# Tuning a minibinder against a cold shock domain protein

A phenylalanine on a short helix, with a second phenylalanine and an arginine on a loop nearby, marks the binding site on this target, a cold shock domain-containing protein from Rhodococcus rhodochrous.

Target sequence: MTSRGVVRFWRREDGWGAIDCVQTPGGCWVHFSEVEIDGFRALDPGQEVDFEWQKPTGRVEGFAFMATQVRPVRAEHDR

Starting sequence of the 79-residue minibinder: NEEEEDEKLSVEELKEKLKEASEELRKLIEEGGIDSPSIAIRSRVFRRGIGKITEKRDLRLLLKTMRKFLRKVKAMAAQ

Predicted starting complex, target first:
Amino acid sequence: MTSRGVVRFWRREDGWGAIDCVQTPGGCWVHFSEVEIDGFRALDPGQEVDFEWQKPTGRVEGFAFMATQVRPVRAEHDR
Amino acid sequence: NEEEEDEKLSVEELKEKLKEASEELRKLIEEGGIDSPSIAIRSRVFRRGIGKITEKRDLRLLLKTMRKFLRKVKAMAAQ
């Protein structure tokens, strides 16, 4: 099931960041390898994304949720 | 430095170094007696990333961040 969230921050040097989503309270950790973009895999704060997530045993960088298959939502250009 | 040397590597050479670093990390976790869910998550994410990434810039970032993480785990194992 695909969820929609907004990028909270992105650490370019480390290749990870966090997504805010109502379905993942506290935030969702995202590694750049899970960012599905042609070219350089990176996100920007405030960017809207569609993603899948898991609640693994334990935490990663303090987050209880982790994202997979993260895809940028296209900017609305038909308006 | 390592980043400058990595820029000269082919995709295949980068993947080879990534596999080596991934195996070293696995050995540290298993043989070092590291029982940390967060470290296990990062190890799995790195391995998954090696299988997904085809772009040279992303492979270089993956290798850089794997080495940084590997140094952190080595420091923890020495305590």

The structures and binding outcomes here are all computed, not measured. Each design mutates the parent sequence, meaning the best binder found up to that point.

## I41F+K52S+R57W

Problem: In binder helix 3, I41 rests against target P56, V60 and M66, and K52 forms a salt bridge with target E34. In helix 4, R57 lies against target F40. Is I41F+K52S+R57W predicted to favour binding?

Solution: No, it is strongly unfavourable, and no reliable complex emerges. Phenylalanine may be too bulky for the isoleucine's niche, but the mutations' effects cannot be separated. The parent sequence stays.

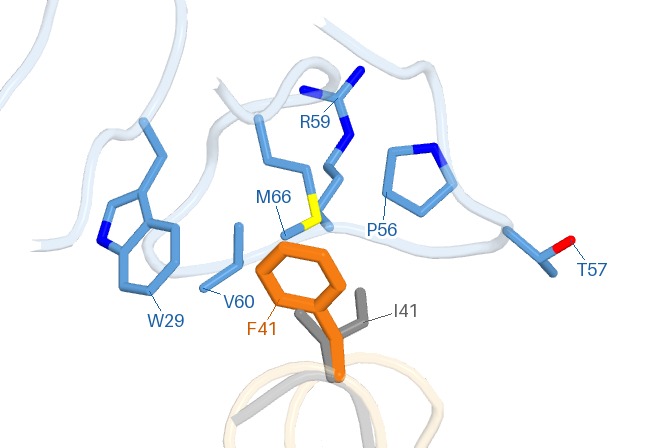
I41F, overlaid on the earlier pose, with the old side chain gray, the new one orange and target W29, P56, T57, R59, V60 and M66 blue. Only one of the repeated predictions is pictured each time, with dashes for its possible hydrogen bonds; a bond that most other predictions lack is treated as absent in the text.

## K64P

Problem: Binder K64, in helix 4, only grazes target E13. Is the K64P design expected to bind more tightly than the parent sequence?

Solution: No; predicted binding is weaker, and K64P is dropped. The proline makes no lasting target contact, though binder K52 gains a hydrogen bond to the backbone of target S33. Lacking a backbone NH, proline probably disturbs helix 4.

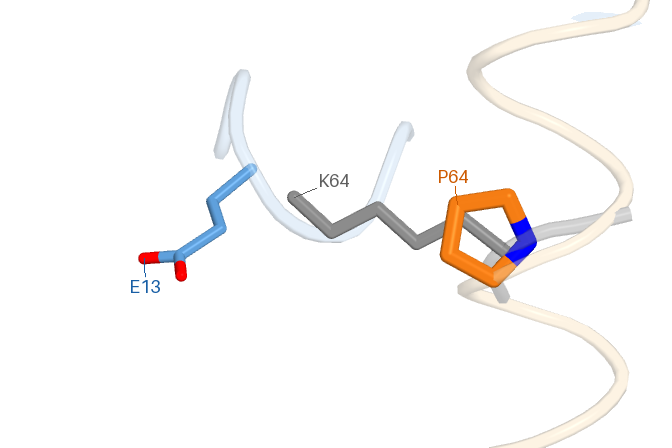
K64P beside target E13.

## R57E

Problem: Binder R57, in helix 4, leans on target F40. After R57E, does the modelled binder hold the target more or less avidly?

Solution: Apparently neither, so arginine stays. Glutamate also leans on target F40, suggesting that this contact depends on the side chain's carbon stem more than its charge.

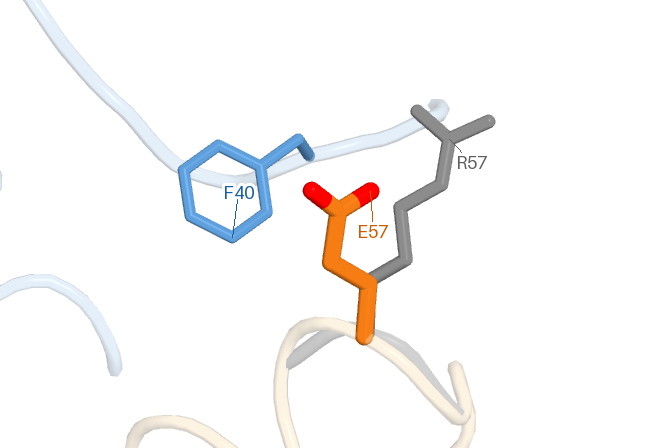
R57E beside target F40.

## D58N

Problem: Binder D58, in helix 4, contacts target F32, F40 and R41, forming a salt bridge with that arginine and a hydrogen bond to its backbone. Would you predict D58N to be favourable?

Solution: Yes, it is predicted to be favourable, and it joins the parent sequence. Asparagine gives up the salt bridge, keeps the other contacts and adds a hydrogen bond to the backbone of target G39. Binder I53 loses touch with target R41. Unlike aspartate, an amide can donate hydrogen bonds, which probably suits this loop's exposed backbone.

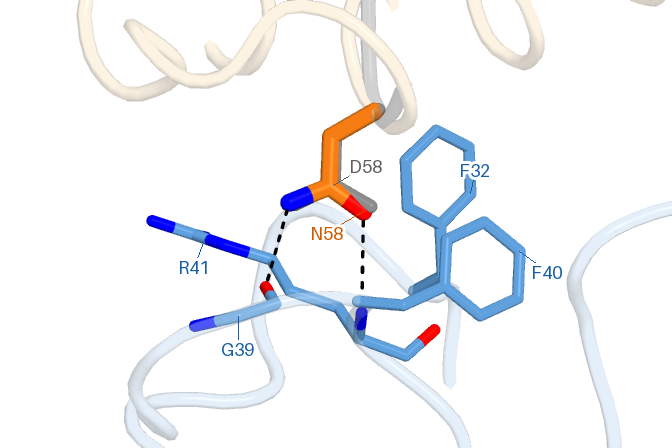
D58N with target F32, G39, F40 and R41.

## T65Q

Problem: Binder T65, in helix 4, sits against target D14. Is the T65Q design predicted to bind more tightly than the parent sequence?

Solution: No; computed binding is weaker, so threonine stays. Glutamine hardly reaches target D14, and binder R42 loses target V60, although binder P37 settles against target T57. The compact threonine may simply fit this spot better.

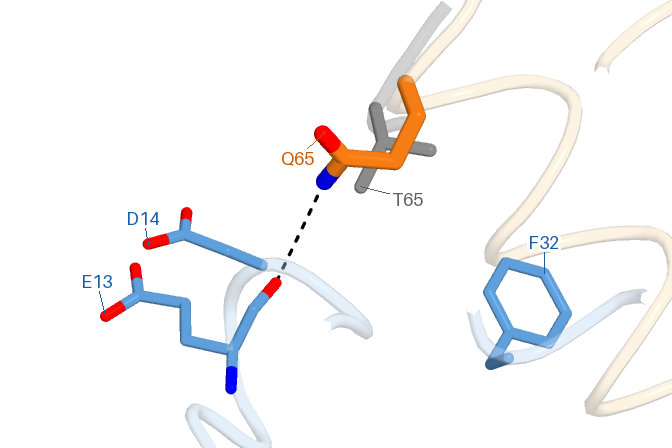
T65Q with target E13, D14 and F32.

## P37S+G49A+L61H

Problem: In binder helix 3, P37 brushes target T57 and G58, and G49 brushes target S33. In helix 4, L61 presses on target F32 and F40. After P37S+G49A+L61H, is predicted binding more or less avid?

Solution: More avid, it seems, and this design becomes the parent sequence. Binder S37 meets target G58 and hydrogen-bonds to the backbone of target R59. Its neighbour S38 now contacts target V60 and bonds to the target backbone at R59 and E61. Binder A49 only skims target H31 and S33.

Binder H61 keeps both phenylalanine contacts, adds target G15 and hydrogen-bonds to the backbone of target R12. Packing is lost between binder R48 and target E34, and between binder N58 and target F32. The new hydrogen bonds plausibly explain the gain, but no single mutation can take the credit.

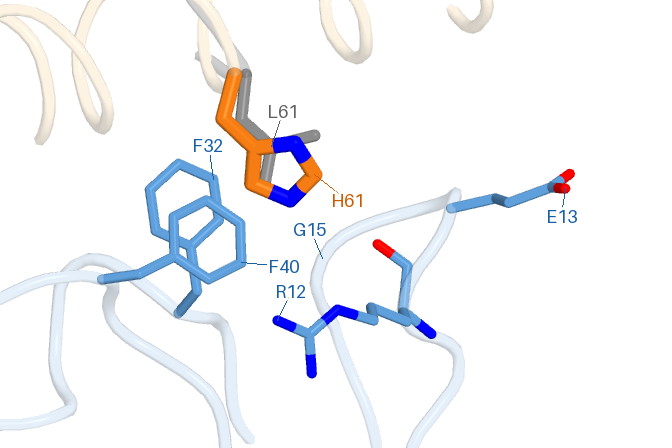
L61H with target R12, E13, G15, F32 and F40.

## R42K

Problem: Binder R42, in helix 3, lies across target W29 and V60 and forms a salt bridge with target E61. Could you say whether R42K is favourable in the model?

Solution: It is predicted to be neutral and is not kept. Lysine preserves those contacts and also rests against target E61, so either long, positive side chain seems to serve. Elsewhere, binder K68 gains a salt bridge with target E13, while binder R48 loses its bridge with target E34.

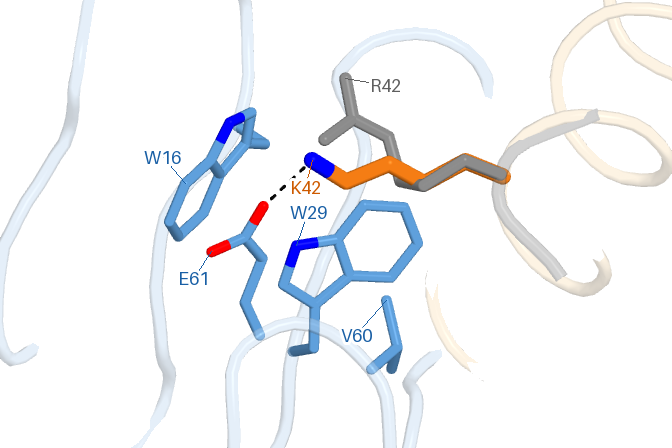
R42K with target W16, W29, V60 and E61.

## I53L

Problem: Binder I53, in the loop between helices 3 and 4, touches target F32 and S33. Is the I53L design expected to bind more tightly than the parent sequence?

Solution: No, predicted binding is essentially unchanged, and isoleucine stays. Leucine keeps both contacts and reaches target R41, while binder K52 and R57 pick up extra packing. These additions may be too peripheral to matter.

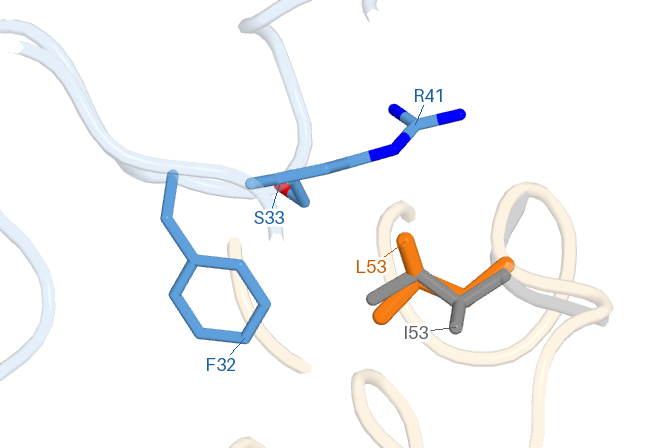
I53L with target F32, S33 and R41.

## R57E on the current parent sequence

Problem: Binder R57 still rests on target F40, now with N58 and H61 nearby in helix 4. After R57E, is modelled binding more or less avid?

Solution: Apparently neither, and the mutation is set aside. Glutamate keeps the contact with target F40, and binder E55 gains a salt bridge with target R41. Such exposed charge pairs may add little because water competes for them.

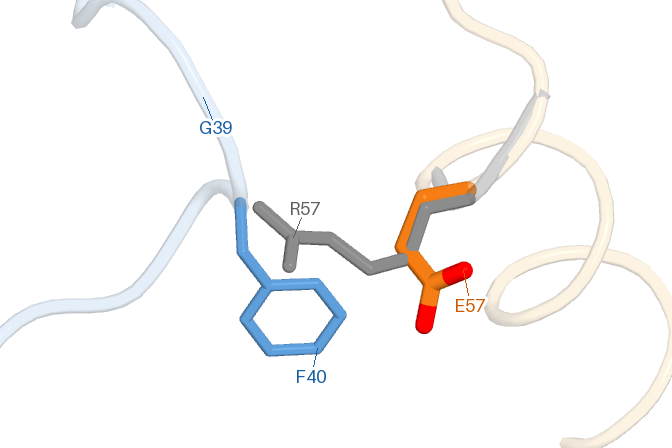
R57E with target G39 and F40.

## E55L

Problem: Binder E55, in the loop before helix 4, has no persistent target contact. Is E55L predicted to be a favourable mutation?

Solution: It is neither favourable nor harmful, so glutamate stays. Leucine reaches target G39, but a glycine probably offers it little surface to bury.

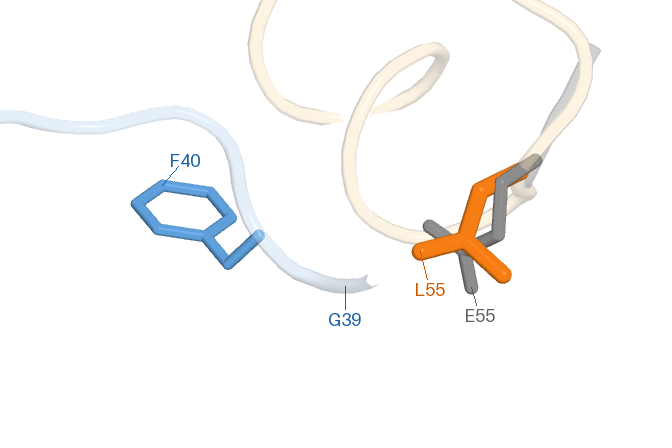
E55L with target G39 and F40.

## I41E+H61N+F69V

Problem: Binder I41, in helix 3, nestles among target P56, V60 and M66. In helix 4, H61 contacts target R12, G15, F32 and F40, while F69 grazes target E61. Is I41E+H61N+F69V expected to tighten binding?

Solution: No; predicted binding is far weaker, and the design is discarded. With no dependable pose, there are no new contacts to interpret. Placing a charged glutamate against a nonpolar patch is a likely cause, though the other mutations may contribute.

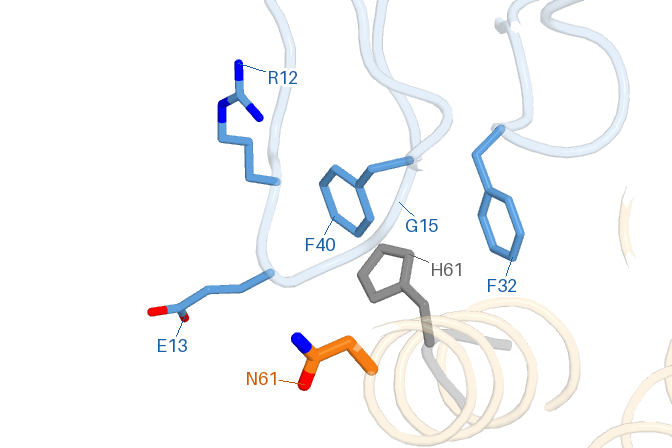
H61N with target R12, E13, G15, F32 and F40.

## D35T

Problem: Binder D35, in the loop before helix 3, makes no regular contact with the target. After D35T, is computed binding more or less avid?

Solution: It looks unchanged, and the parent sequence stands. Threonine does not engage the target either, which probably explains the indifference.

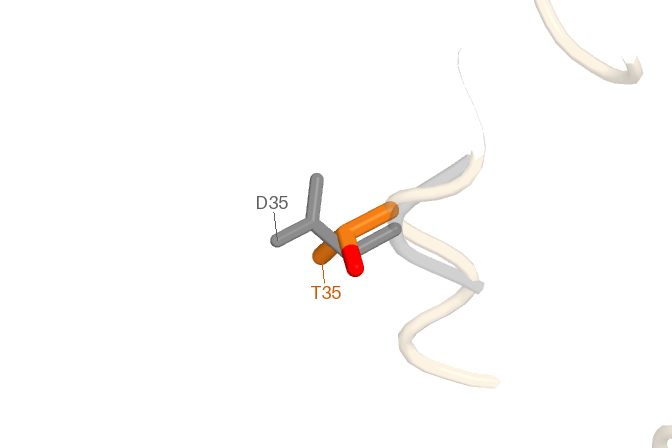
D35T, with no target residue close enough to draw.

## I53L+R57E+F69L

Problem: Binder loop residue I53 touches target F32 and S33. In helix 4, R57 touches target F40, and F69 skims target E61. Would you predict I53L+R57E+F69L to be favourable?

Solution: The prediction is neutral, and none is carried forward. Binder L53 adds target R41, while binder E57 adds target G39 and a hydrogen bond to the backbone of target F40. Binder E55 bonds to the backbone of target G39, and binder L69 has no lasting contact. The contacts do not explain why these additions bring no gain.

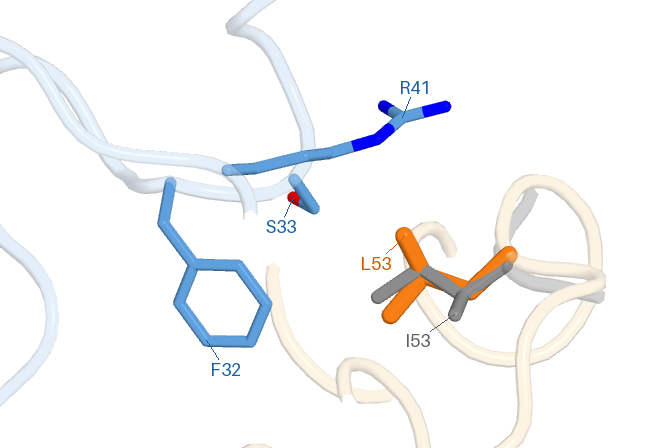
I53L with target F32, S33 and R41.

## H61F

Problem: Binder H61, in helix 4, lies against target G15, F32 and F40 and hydrogen-bonds to the backbone of target R12. Is the H61F design predicted to bind more tightly than the parent sequence?

Solution: No, modelled binding is essentially unchanged, so histidine stays. Phenylalanine loses the hydrogen bond but keeps the packing and extends it to target E13 and D14. Broader ring contact may make up for the missing bond.

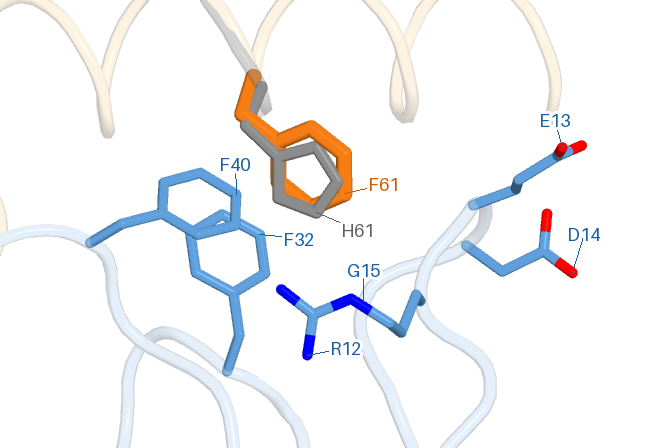
H61F with target R12, E13, D14, G15, F32 and F40.

## I53T

Problem: Binder I53 reaches from its loop to target F32 and S33. After I53T, is predicted binding more or less avid?

Solution: Apparently neither, and the mutation is left out. The smaller, more polar threonine only brushes target S33 and R41, suggesting that packing from this position contributes little.

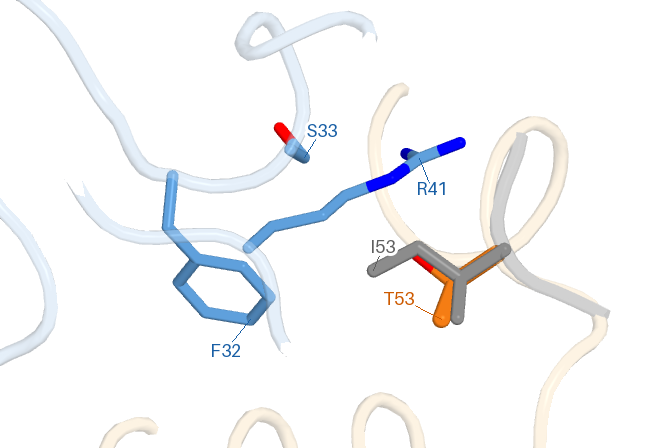
I53T with target F32, S33 and R41.

## R42I+N58E+T65H

Problem: Binder R42, in helix 3, contacts target W29 and V60 and pairs with target E61. In helix 4, N58 touches target F40 and R41 and bonds to the target backbone at G39 and R41, while T65 meets target D14. Is R42I+N58E+T65H expected to favour binding?

Solution: No, it is predicted to be strongly unfavourable and is rejected. Binder I42 keeps only target V60. Binder E58 gains target F32 and a salt bridge with target R41 but loses the bond to target G39. Binder H65 merely grazes target D14, W16 and H31, and binder S37 and S38 lose their bonds to target R59. Losses along both helices probably add up, though each mutation's share is unknown.

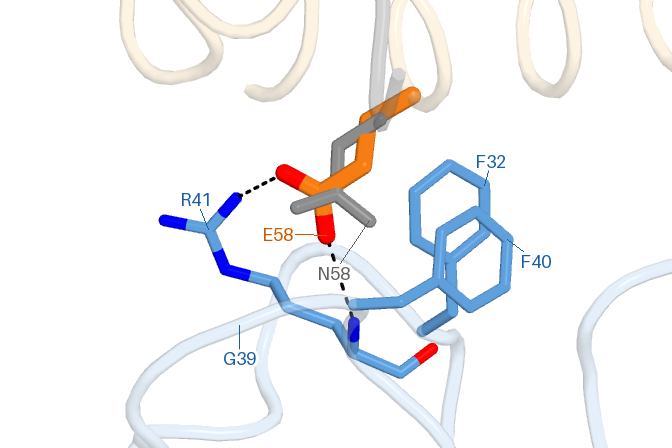
N58E with target F32, G39, F40 and R41.

## K52L

Problem: Binder K52, in helix 3, forms a salt bridge with target E34. Is the K52L design expected to bind more tightly than the parent sequence?

Solution: No, predicted binding is about the same, and lysine stays. Leucine loses the salt bridge but rests on target S33, and its backbone hydrogen-bonds to target R41. The charge pair appears replaceable.

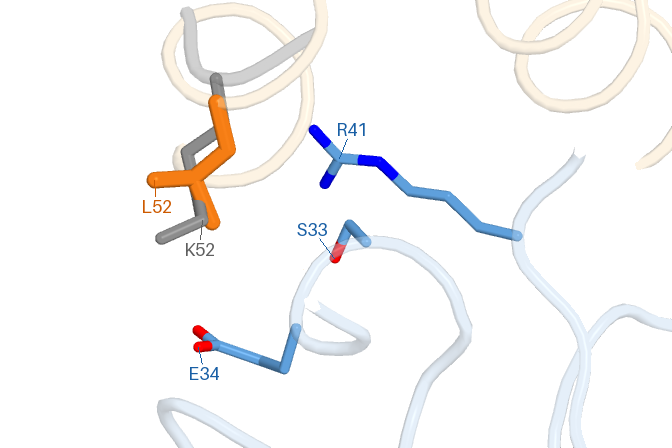
K52L with target S33, E34 and R41.

## What this target wants from a binder

The best design carries P37S+G49A+D58N+L61H. It has a confidently modelled interface and is predicted to bind far better than the starting sequence.

Final sequence: NEEEEDEKLSVEELKEKLKEASEELRKLIEEGGIDSSSIAIRSRVFRRAIGKITEKRNLRHLLKTMRKFLRKVKAMAAQ

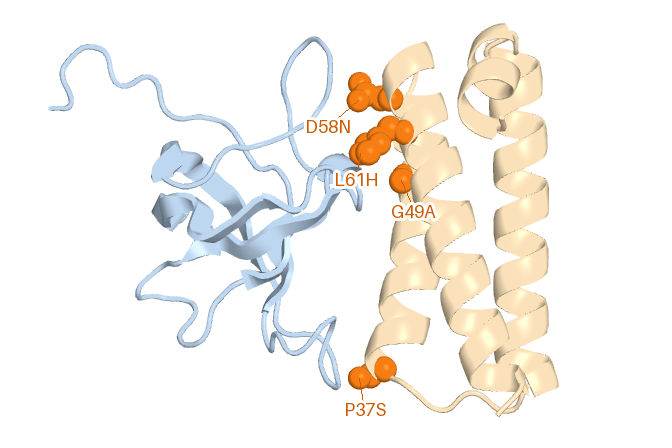
The final complex, with the target pale blue, the binder pale orange and the side chains that differ from the start shown as orange spheres.

The predictions favour nonpolar packing bordered by hydrogen bonds to the target's loop backbones. On binder helix 4, that means asparagine at 58 for the backbone of target G39 and R41, a ring such as histidine or phenylalanine at 61 against target F32 and F40, and a compact threonine at 65 beside target D14.

On binder helix 3, they favour keeping isoleucine at 41 against target P56, V60 and M66, and a long, positive side chain at 42 for target W29 and E61. Binder serines 37 and 38 engage the target backbone around R59, although the benefit of P37S appears only together with G49A and L61H. Binder V45, R48, L62 and K68 also line the interface but are untested.

Binder positions 35, 52, 53, 55 and 57 accept the single mutations tried, without predicted gain. The predictions argue against proline within helix 4 and glutamine at 65. Less certainly, since the evidence comes from combined mutations, they also disfavour a bulky or charged residue at 41, a short nonpolar one at 42 and glutamate at 58.